Interviewer: What is the target?

Designer: A DUF4143 domain-containing protein from Pseudomonadota, possibly just one domain of it. The site is a largely helical surface with adjoining loops, and the design is a 66-residue minibinder. All structures and binding effects here are computed, with no experimental measurement behind them.

Interviewer: The target sequence is: MCVETLHVVFIVRPFHRNIARALLKEPKVYFYDTGLVKGDDGIRFENACATMLQAEVQRRRDAEGLEATLSYIRDKEGREIDFVVCDADQPTQLVECKWSDAAVPRYLAATAARFPQARATLLVRHLRHREQRGAVAVEPAAQWLADLGADL

The starting binder is: MPFLLTIYFRPKRPGSDDPDAARLARLARRIVDRYRDDDDIVARYDLWKRRSDGGWRLRIFILRLN

This is the structural model for those sequences.
């Protein structure tokens, strides 16, 4: 074979309970190698988080036989949850990525209320102190990503 | 500078500890530990056995968050 598909990018599809509808929606595209990402710090940070989450989802499928997936949520008004980790179509984690500490986005809090079984995380690059803000855990990115898979 | 390395190897002895896997994991731990307290870098490794073929996978991350 001259060349297999080069694994330069991966896609993250919208979360839908109806798989056919998810396949018809616009996916997000991320680089496996975050060194290839052009953009501001927030764009590069989101891609780093995507790479780490995708790798863990792939490990869960490969090592544990789980039906793990990585998706995102976007509503009709364009409000977005960056990442949703599912097991057998059940959200287990909701992750929003921020470069700087900020108020918990309203749509993250609302979405967390819709899926109370899921852990909702605001993942912050530059965070002074981790804390719980209502149903949402505000976590420092470096430590949270380094421990990904160990405590989840 | 981002770094993602995946190493594939098969066990010498099925179903038990593999000395090569343990040795590679210790090496990966030493590499990762050099960056452990650097908040600009995520450094970790994963070691698992693939269900489909029983082969080992070692994956090392050294990733800048900016």
């Amino acid at each position: 074979m001259c060349v297999e598909t080069l694994h330069v990018v991966f896609i993250v599809r919208p979360f839908h309970r109806n798989i056919a509808r998810a396949l018809l929606k616009e996916p997000k595209v991320y680089f496996y190698d975050t060194g290839l990402v052009k953009g501001d710090d927030g764009i590069r940070f989101e891609n780093a988080c995507a790479t780490m989450l995708q790798a863990e989802v792939q490990r869960r499928r490969d090592a544990e036989g789980l039906e793990a997936t990585l998706s995102y949520i976007r509503d009709k008004e364009g409000r977005e949850i960056d990442f949703v980790v599912c097991d057998a179509d059940q959200p287990t984690q909701l992750v929003e990525c921020k470069w700087s500490d900020a108020a918990v986005p309203r749509y993250l809090a609302a979405t967390a209320a819709r899926f109370p079984q899921a852990r909702a995380t605001l993942l912050v690059r530059h965070l002074r102190h981790r804390e719980q803000r209502g149903a949402v855990a505000v976590e420092p990115a470096a430590q949270w990503l380094a421990d990904l898979g160990a405590d989840l | 500078m981002p770094f993602l390395l995946t190493i594939y190897f098969r066990p010498k002895r099925p179903g038990s500890d593999d000395p090569d896997a343990a040795r590679l994991a210790r090496l990966a731990r030493r590499i990762v530990d050099r960056y452990r307290d650097d908040d600009d870098i995520v450094a970790r490794y994963d070691l698992w056995k693939r269900r489909s073929d029983g082969g080992w996978r070692l994956r090392i991350f050294i990733l800048r968050l900016n």

Each variant is made from the best design so far, the incumbent, and compared with it. Is the p.Lys49Val variant predicted to bind better or worse?

Designer: Binder Lys49, on the second strand, only grazes target Asp62 and Ala63. The prediction is neither: about the same. Valine grazes the same residues, suggesting that the lysine's charge contributes little. Binder Trp48 loses its hydrogen bond to target Asp62 at no evident cost. The incumbent stays.

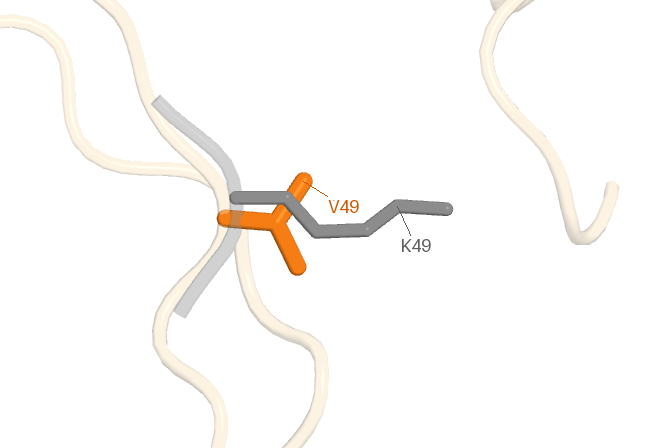
Close-up of p.Lys49Val, with no target residue near enough to draw; close-ups show old side chains in gray, new ones in orange and target residues in blue. Dashes in these pictures mark polar contacts in a single prediction; the discussion ignores those that don't recur across predictions.

Interviewer: Does p.Arg44Phe weaken predicted binding?

Designer: Binder Arg44, also on the second strand, lies against target Met52, Ala146 and Leu148, and hydrogen-bonds to the backbone of the latter two. Yes, predicted binding is far weaker, and the mutation is dropped. No reliable bound arrangement emerges. Phenylalanine offers a nonpolar surface but cannot donate side-chain hydrogen bonds, which may be what this spot needs.

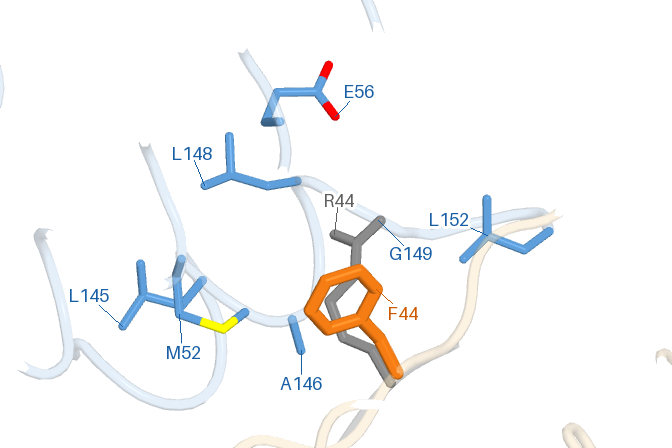
Close-up of p.Arg44Phe with target Met52, Leu145, Ala146 and Leu148.

Interviewer: How would you classify p.Asp39Pro with p.Arg59Val: is computed binding increased, decreased or unchanged?

Designer: Binder Asp39, in a loop, makes a backbone hydrogen bond to target Arg125. Binder Arg59, on the third strand, rests on target Ala55 and bonds to its backbone. Predicted binding is decreased, so neither mutation is kept. The model cannot place this variant confidently. Proline could distort the loop, and valine cannot supply arginine's hydrogen bond, but their effects are not separable.

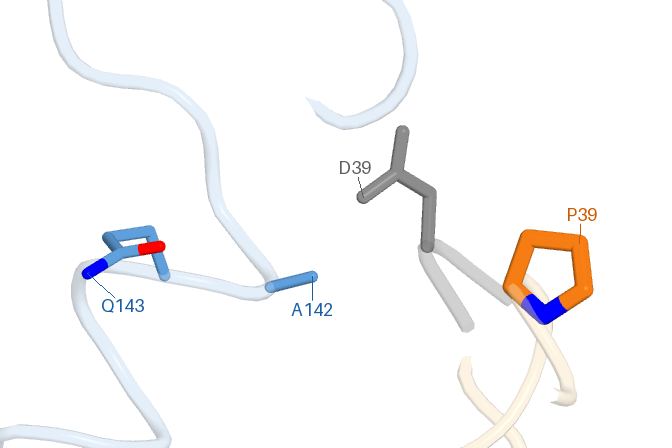
Close-up of p.Asp39Pro with target Ala142 and Gln143.

Interviewer: Should I expect p.Phe3Asp with p.Asp46Asn to leave binding intact, or change it?

Designer: Binder Phe3, in the N-terminal loop, has no consistent contact. Binder Asp46, on the second strand, touches target Arg59 and sits near the like-charged target Glu56. Expect a change for the better; this becomes the incumbent. Asn46 keeps the contact without the negative charge, plausibly easing repulsion, and binder Arg57 gains a salt bridge to target Asp62. The new Asp3, however, sits near another negative charge, target Asp33. Neither mutation can be credited alone.

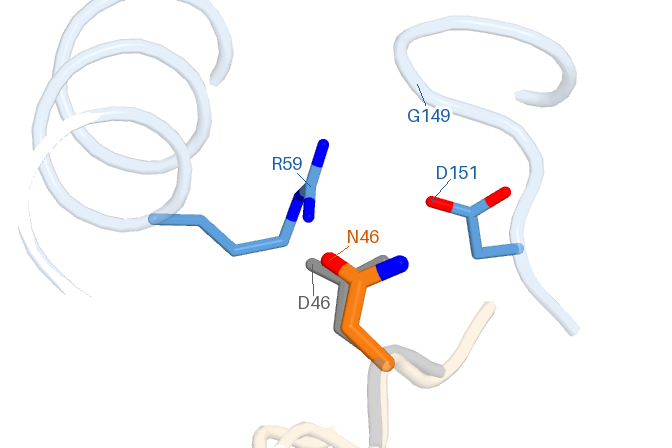
Close-up of p.Asp46Asn with target Arg59, Gly149 and Asp151.

Interviewer: Is the p.Arg50Ser variant predicted to bind better or worse than that incumbent?

Designer: Binder Arg50, on the second strand, leans on target Asp62 and forms a salt bridge with it. The variant is predicted to bind better and is carried forward. Serine hydrogen-bonds to the same aspartate, and binder Arg51 now settles against it too, although binder Arg57 loses its salt bridge. Binder Leu65 also gains contact with target Leu145. Perhaps a compact, neutral donor lets this region fit more snugly.

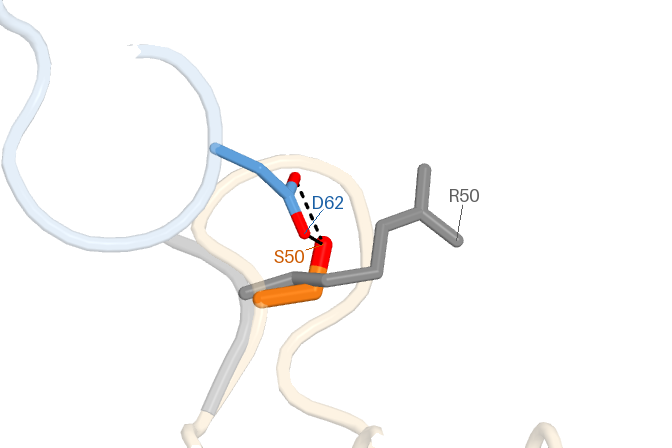
Close-up of p.Arg50Ser with target Asp62.

Interviewer: Does p.Leu4Ala weaken modelled binding?

Designer: Binder Leu4, on the first strand, brushes target Tyr32, Thr51 and Ala55. No, the mutation strengthens predicted binding and joins the incumbent. Alanine has no lasting contact itself, but its neighbours engage: binder Met1 and Asp3 make backbone hydrogen bonds to target Asp33 and Tyr32 respectively, and binder Pro2 meets target Leu6. Removing leucine may let the N-terminus settle differently.

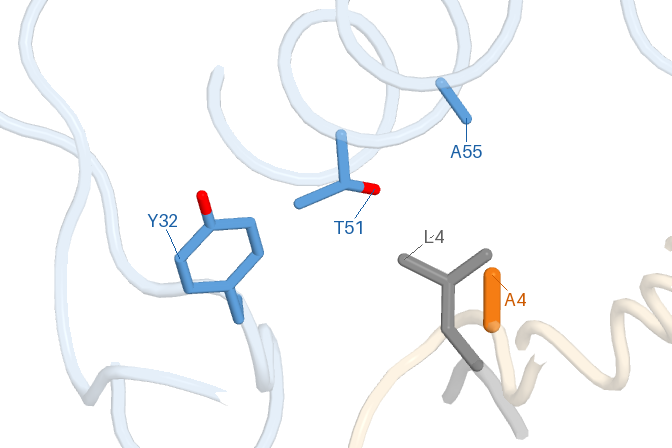
Close-up of p.Leu4Ala with target Tyr32, Thr51 and Ala55.

Interviewer: Is computed binding increased, decreased or unchanged by p.Ala4Ile with p.Leu5Ile?

Designer: Binder Ala4 has no regular partner, and neighbouring Leu5 just skims target Val3. Predicted binding is essentially unchanged, so the incumbent stays. Ile4 packs against target Thr51, Ile5 makes no stable contact, and those recent N-terminal contacts disappear. Binder Asp39 bonds to target Arg125 again. Gains and losses may cancel, so position 4 need not be tiny.

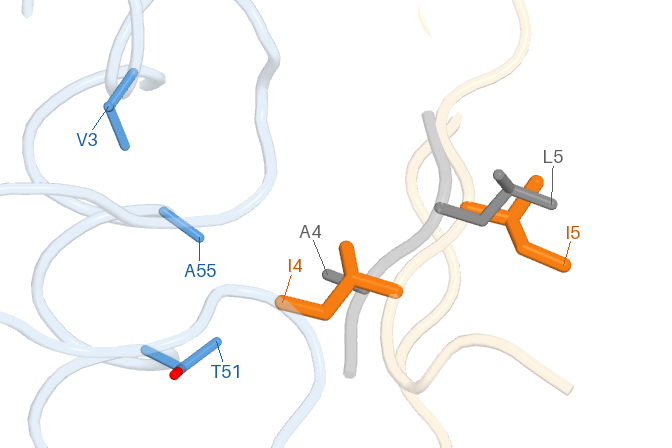
Close-up of p.Ala4Ile and p.Leu5Ile with target Val3, Thr51 and Ala55.

Interviewer: Is p.Ile7Leu with p.Leu63Val expected to leave binding intact, or change it?

Designer: Binder Ile7, on the first strand, contacts target Met1. Binder Leu63, on the third, sits on target Ala48 and Met52. The prediction is a change for the better, and both are kept. Leu7 reaches target Val3 as well as Met1, Val63 preserves leucine's contacts, and binder Val42 now touches target Met52. The nonpolar surfaces probably fit together better, though either mutation could be responsible.

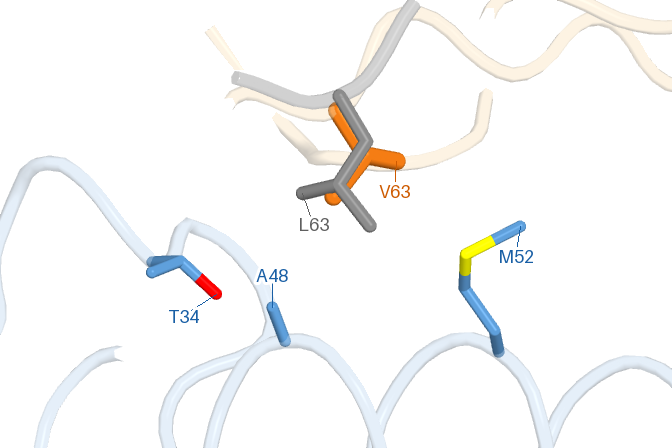
Close-up of p.Leu63Val with target Thr34, Ala48 and Met52.

Interviewer: Is the variant with p.Trp48Ile and p.Ser52Lys predicted to bind better or worse?

Designer: Binder Trp48, on the second strand, covers target Arg59, Asp62 and Ala63 and hydrogen-bonds to Asp62. Binder Ser52, in the following loop, hardly reaches that aspartate. The variant is predicted to bind far worse and is discarded. It has no dependable modelled position. Losing the broad ring is a plausible cause, but the lysine may contribute.

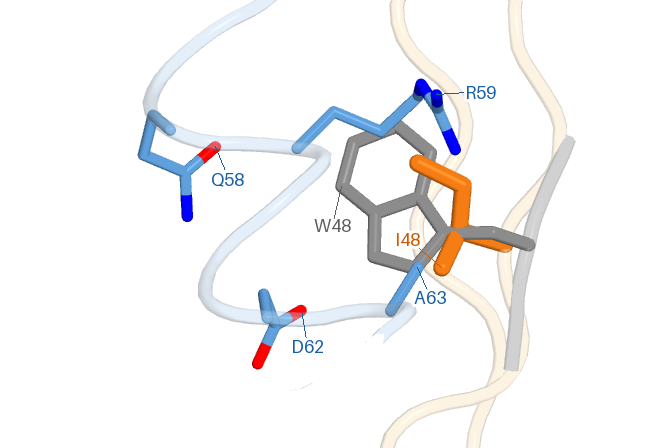
Close-up of p.Trp48Ile, overlaid on the earlier design's pose, with target Gln58, Arg59, Asp62 and Ala63.

Interviewer: Does p.Arg57Asn weaken computed binding?

Designer: Binder Arg57, on the third strand, only glances off target Asp62. Yes, predicted binding weakens, so arginine stays. Asparagine actually gains a hydrogen bond to Asp62, while binder Pro2 loses target Leu6 and binder Thr6 loses its hydrogen bonds to target Glu4. The local contacts don't explain the result, though a positive charge near the aspartate might help without close contact.

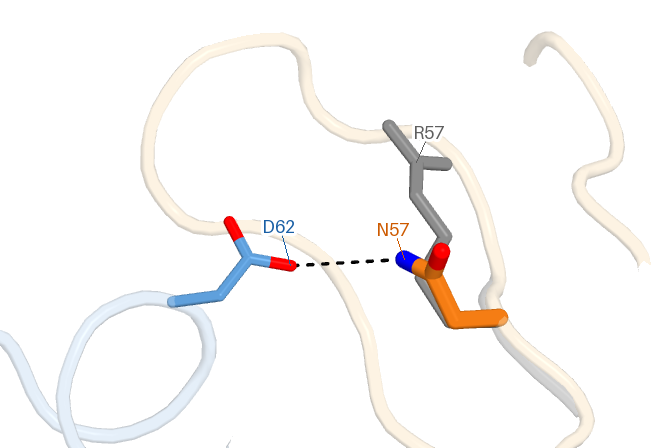
Close-up of p.Arg57Asn with target Asp62.

Interviewer: How would you classify the predicted effect of p.Trp48Pro with p.Arg51Glu?

Designer: Binder Trp48 spans target Arg59, Asp62 and Ala63. Binder Arg51, in a loop, lies along target Asp62 through Gly65 and pairs backbone to backbone with Asp62. Predicted binding is greatly decreased, and the incumbent stands. The resulting complex is too uncertain to read contacts from. Proline removes the ring and tends to disrupt strands, while glutamate brings negative charge toward target Asp62 and Glu64. Either could hurt.

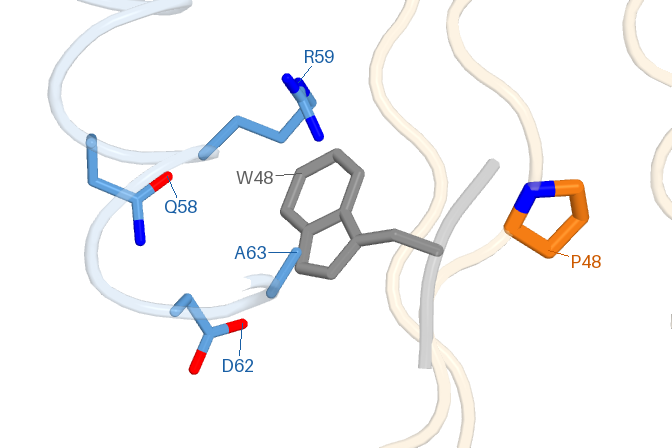
Close-up of p.Trp48Pro, overlaid on the earlier design's pose, with target Gln58, Arg59, Asp62 and Ala63.

Interviewer: Should I expect p.Ser50Asp to leave binding intact, or change it?

Designer: Binder Ser50 hydrogen-bonds to target Asp62. Expect a change for the worse, so serine is retained. The mutation replaces that bond with neighbouring negative charges, and contacts from binder Pro2 and Thr6 also vanish. Both arginine and serine can donate a hydrogen bond to the target aspartate, whereas another aspartate probably repels it.

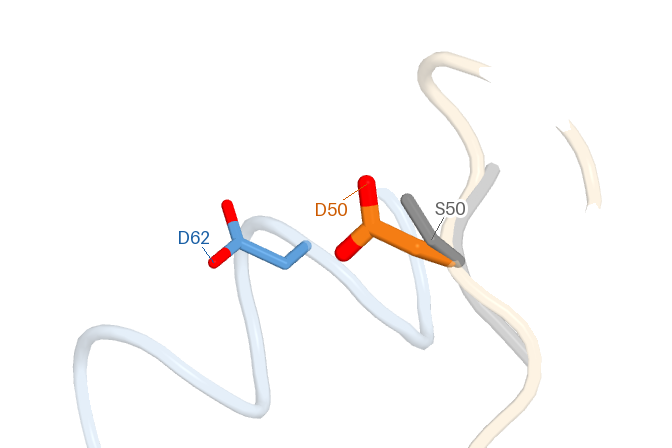
Close-up of p.Ser50Asp with target Asp62.

Interviewer: Is the variant with p.Trp48Tyr and p.Arg59Leu predicted to bind better or worse?

Designer: Binder Trp48 still covers target Arg59, Asp62 and Ala63. The binder's own Arg59 rests on target Ala55 and hydrogen-bonds to its backbone and to target Gln58. The prediction is far worse, and neither is kept. Tyrosine reproduces tryptophan's contacts, including the bond to Asp62, but leucine scarcely reaches Ala55 and makes no hydrogen bonds. Contacts at the binder's N-terminus go too. That casts suspicion on leucine without clearing tyrosine.

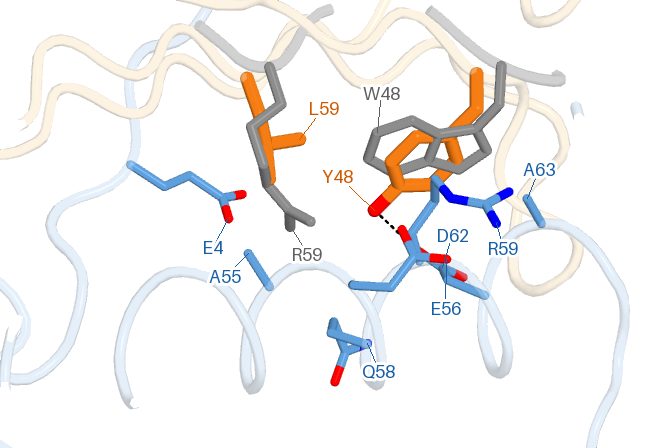
Close-up of p.Trp48Tyr and p.Arg59Leu with target Ala55, Gln58, Arg59, Asp62 and Ala63.

Interviewer: Does p.Arg59Asn with p.Arg64Ile weaken modelled binding?

Designer: Binder Arg59 bonds to target Ala55 and Gln58, while binder Arg64, further along that strand, lightly touches target Thr34 and Ala48. Yes, predicted binding is much weaker, and both are dropped. Asn59 only brushes Ala55, Ile64 has no persistent contact, and binder Asp3 loses its hold on target Thr51. Asparagine is polar but may be too short to replace arginine, although isoleucine could share the blame.

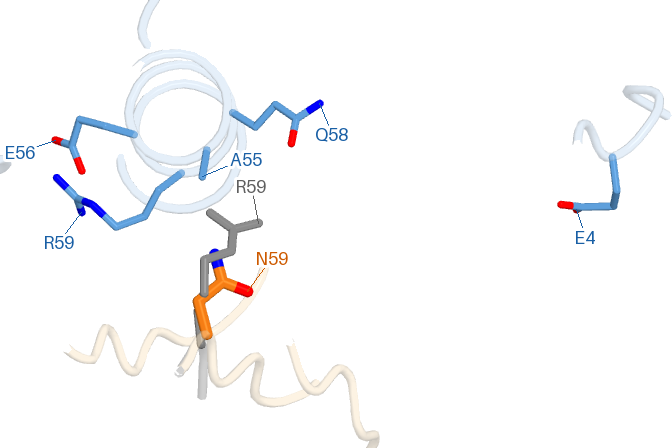
Close-up of p.Arg59Asn with target Glu4, Ala55, Glu56, Gln58 and Arg59.

Interviewer: With p.Arg59His alone, is computed binding increased, decreased or unchanged?

Designer: The starting point is again binder Arg59 bonded to target Ala55 and Gln58. Predicted binding is sharply decreased, so arginine remains. Histidine still sits against Ala55 but makes neither hydrogen bond, and the binder's N-terminus loses contacts. This isolates position 59. Valine, leucine, asparagine and histidine all lack arginine's long reach and firmly charged tip, which likely matter here.

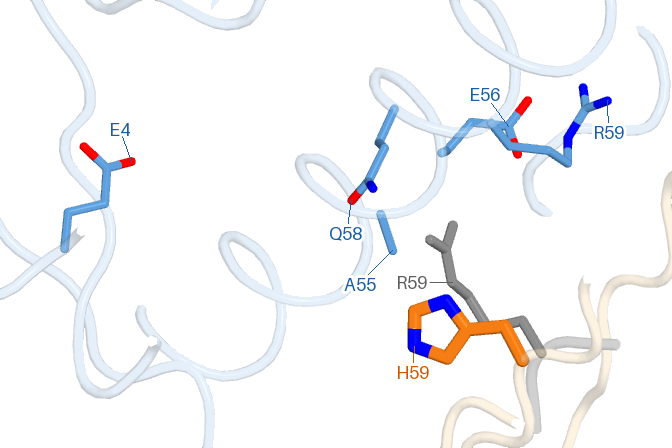
Close-up of p.Arg59His with target Glu4, Ala55, Glu56, Gln58 and Arg59.

Interviewer: Is p.Phe61Leu expected to leave binding intact, or change it?

Designer: Binder Phe61, on the third strand, lies across target Met52 and Ala55. The prediction is a large change for the worse, and the incumbent holds. Leucine keeps Met52 but loses Ala55, and N-terminal binder contacts fall away. A new contact between binder Leu65 and target Phe45 does not compensate. The ring's breadth probably lets it cover both helix residues.

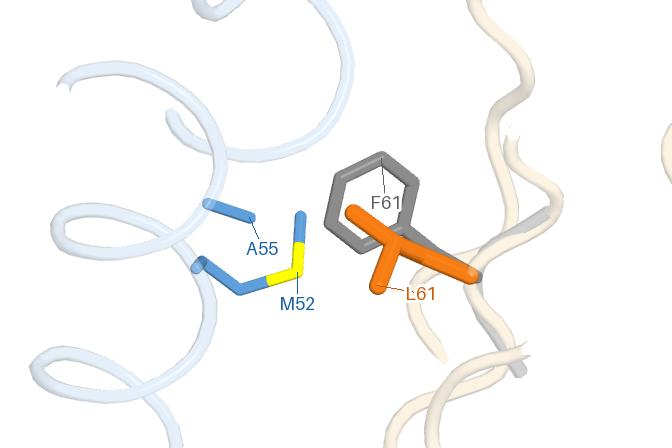
Close-up of p.Phe61Leu with target Met52 and Ala55.

Interviewer: Which design comes out best overall?

Designer: The one carrying p.Phe3Asp, p.Leu4Ala, p.Ile7Leu, p.Asp46Asn, p.Arg50Ser and p.Leu63Val. It is predicted to bind far better than the start, with a confidently modelled interface.

Its sequence is: MPDALTLYFRPKRPGSDDPDAARLARLARRIVDRYRDDDDIVARYNLWKSRSDGGWRLRIFIVRLN

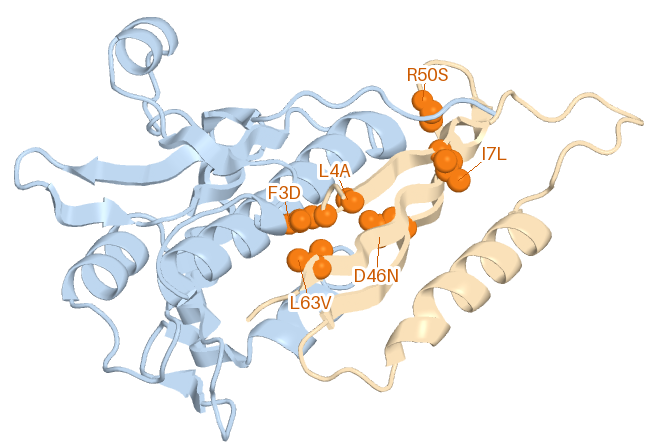
The whole final complex, with the target pale blue, the binder pale orange and side chains that differ from the start as orange spheres.

Interviewer: What does this target want from a binder?

Designer: The predictions favor nonpolar cover over target Ala48, Met52 and Ala55, supplied by a broad ring at binder position 61 and aliphatic residues at 42 and 63. They favor arginines at binder positions 44 and 59, long enough to pack and then hydrogen-bond to the target backbone. Around target Asp62, the preferred binder has a small neutral donor at 50, arginine at 57 and, less certainly, tryptophan at 48 and arginine at 51.

The best model also has neutral Asn46 in the binder near target Glu56, a salt bridge from binder Asp40 to target Arg125, and backbone pairing between the binder's first strand and target Cys2 and Glu4, with binder Leu7 against target Met1 and Val3.

The predictions argue against negative charge facing target Asp62, against trading either backbone-bonding arginine for a shorter or nonpolar residue, and against shrinking binder Phe61.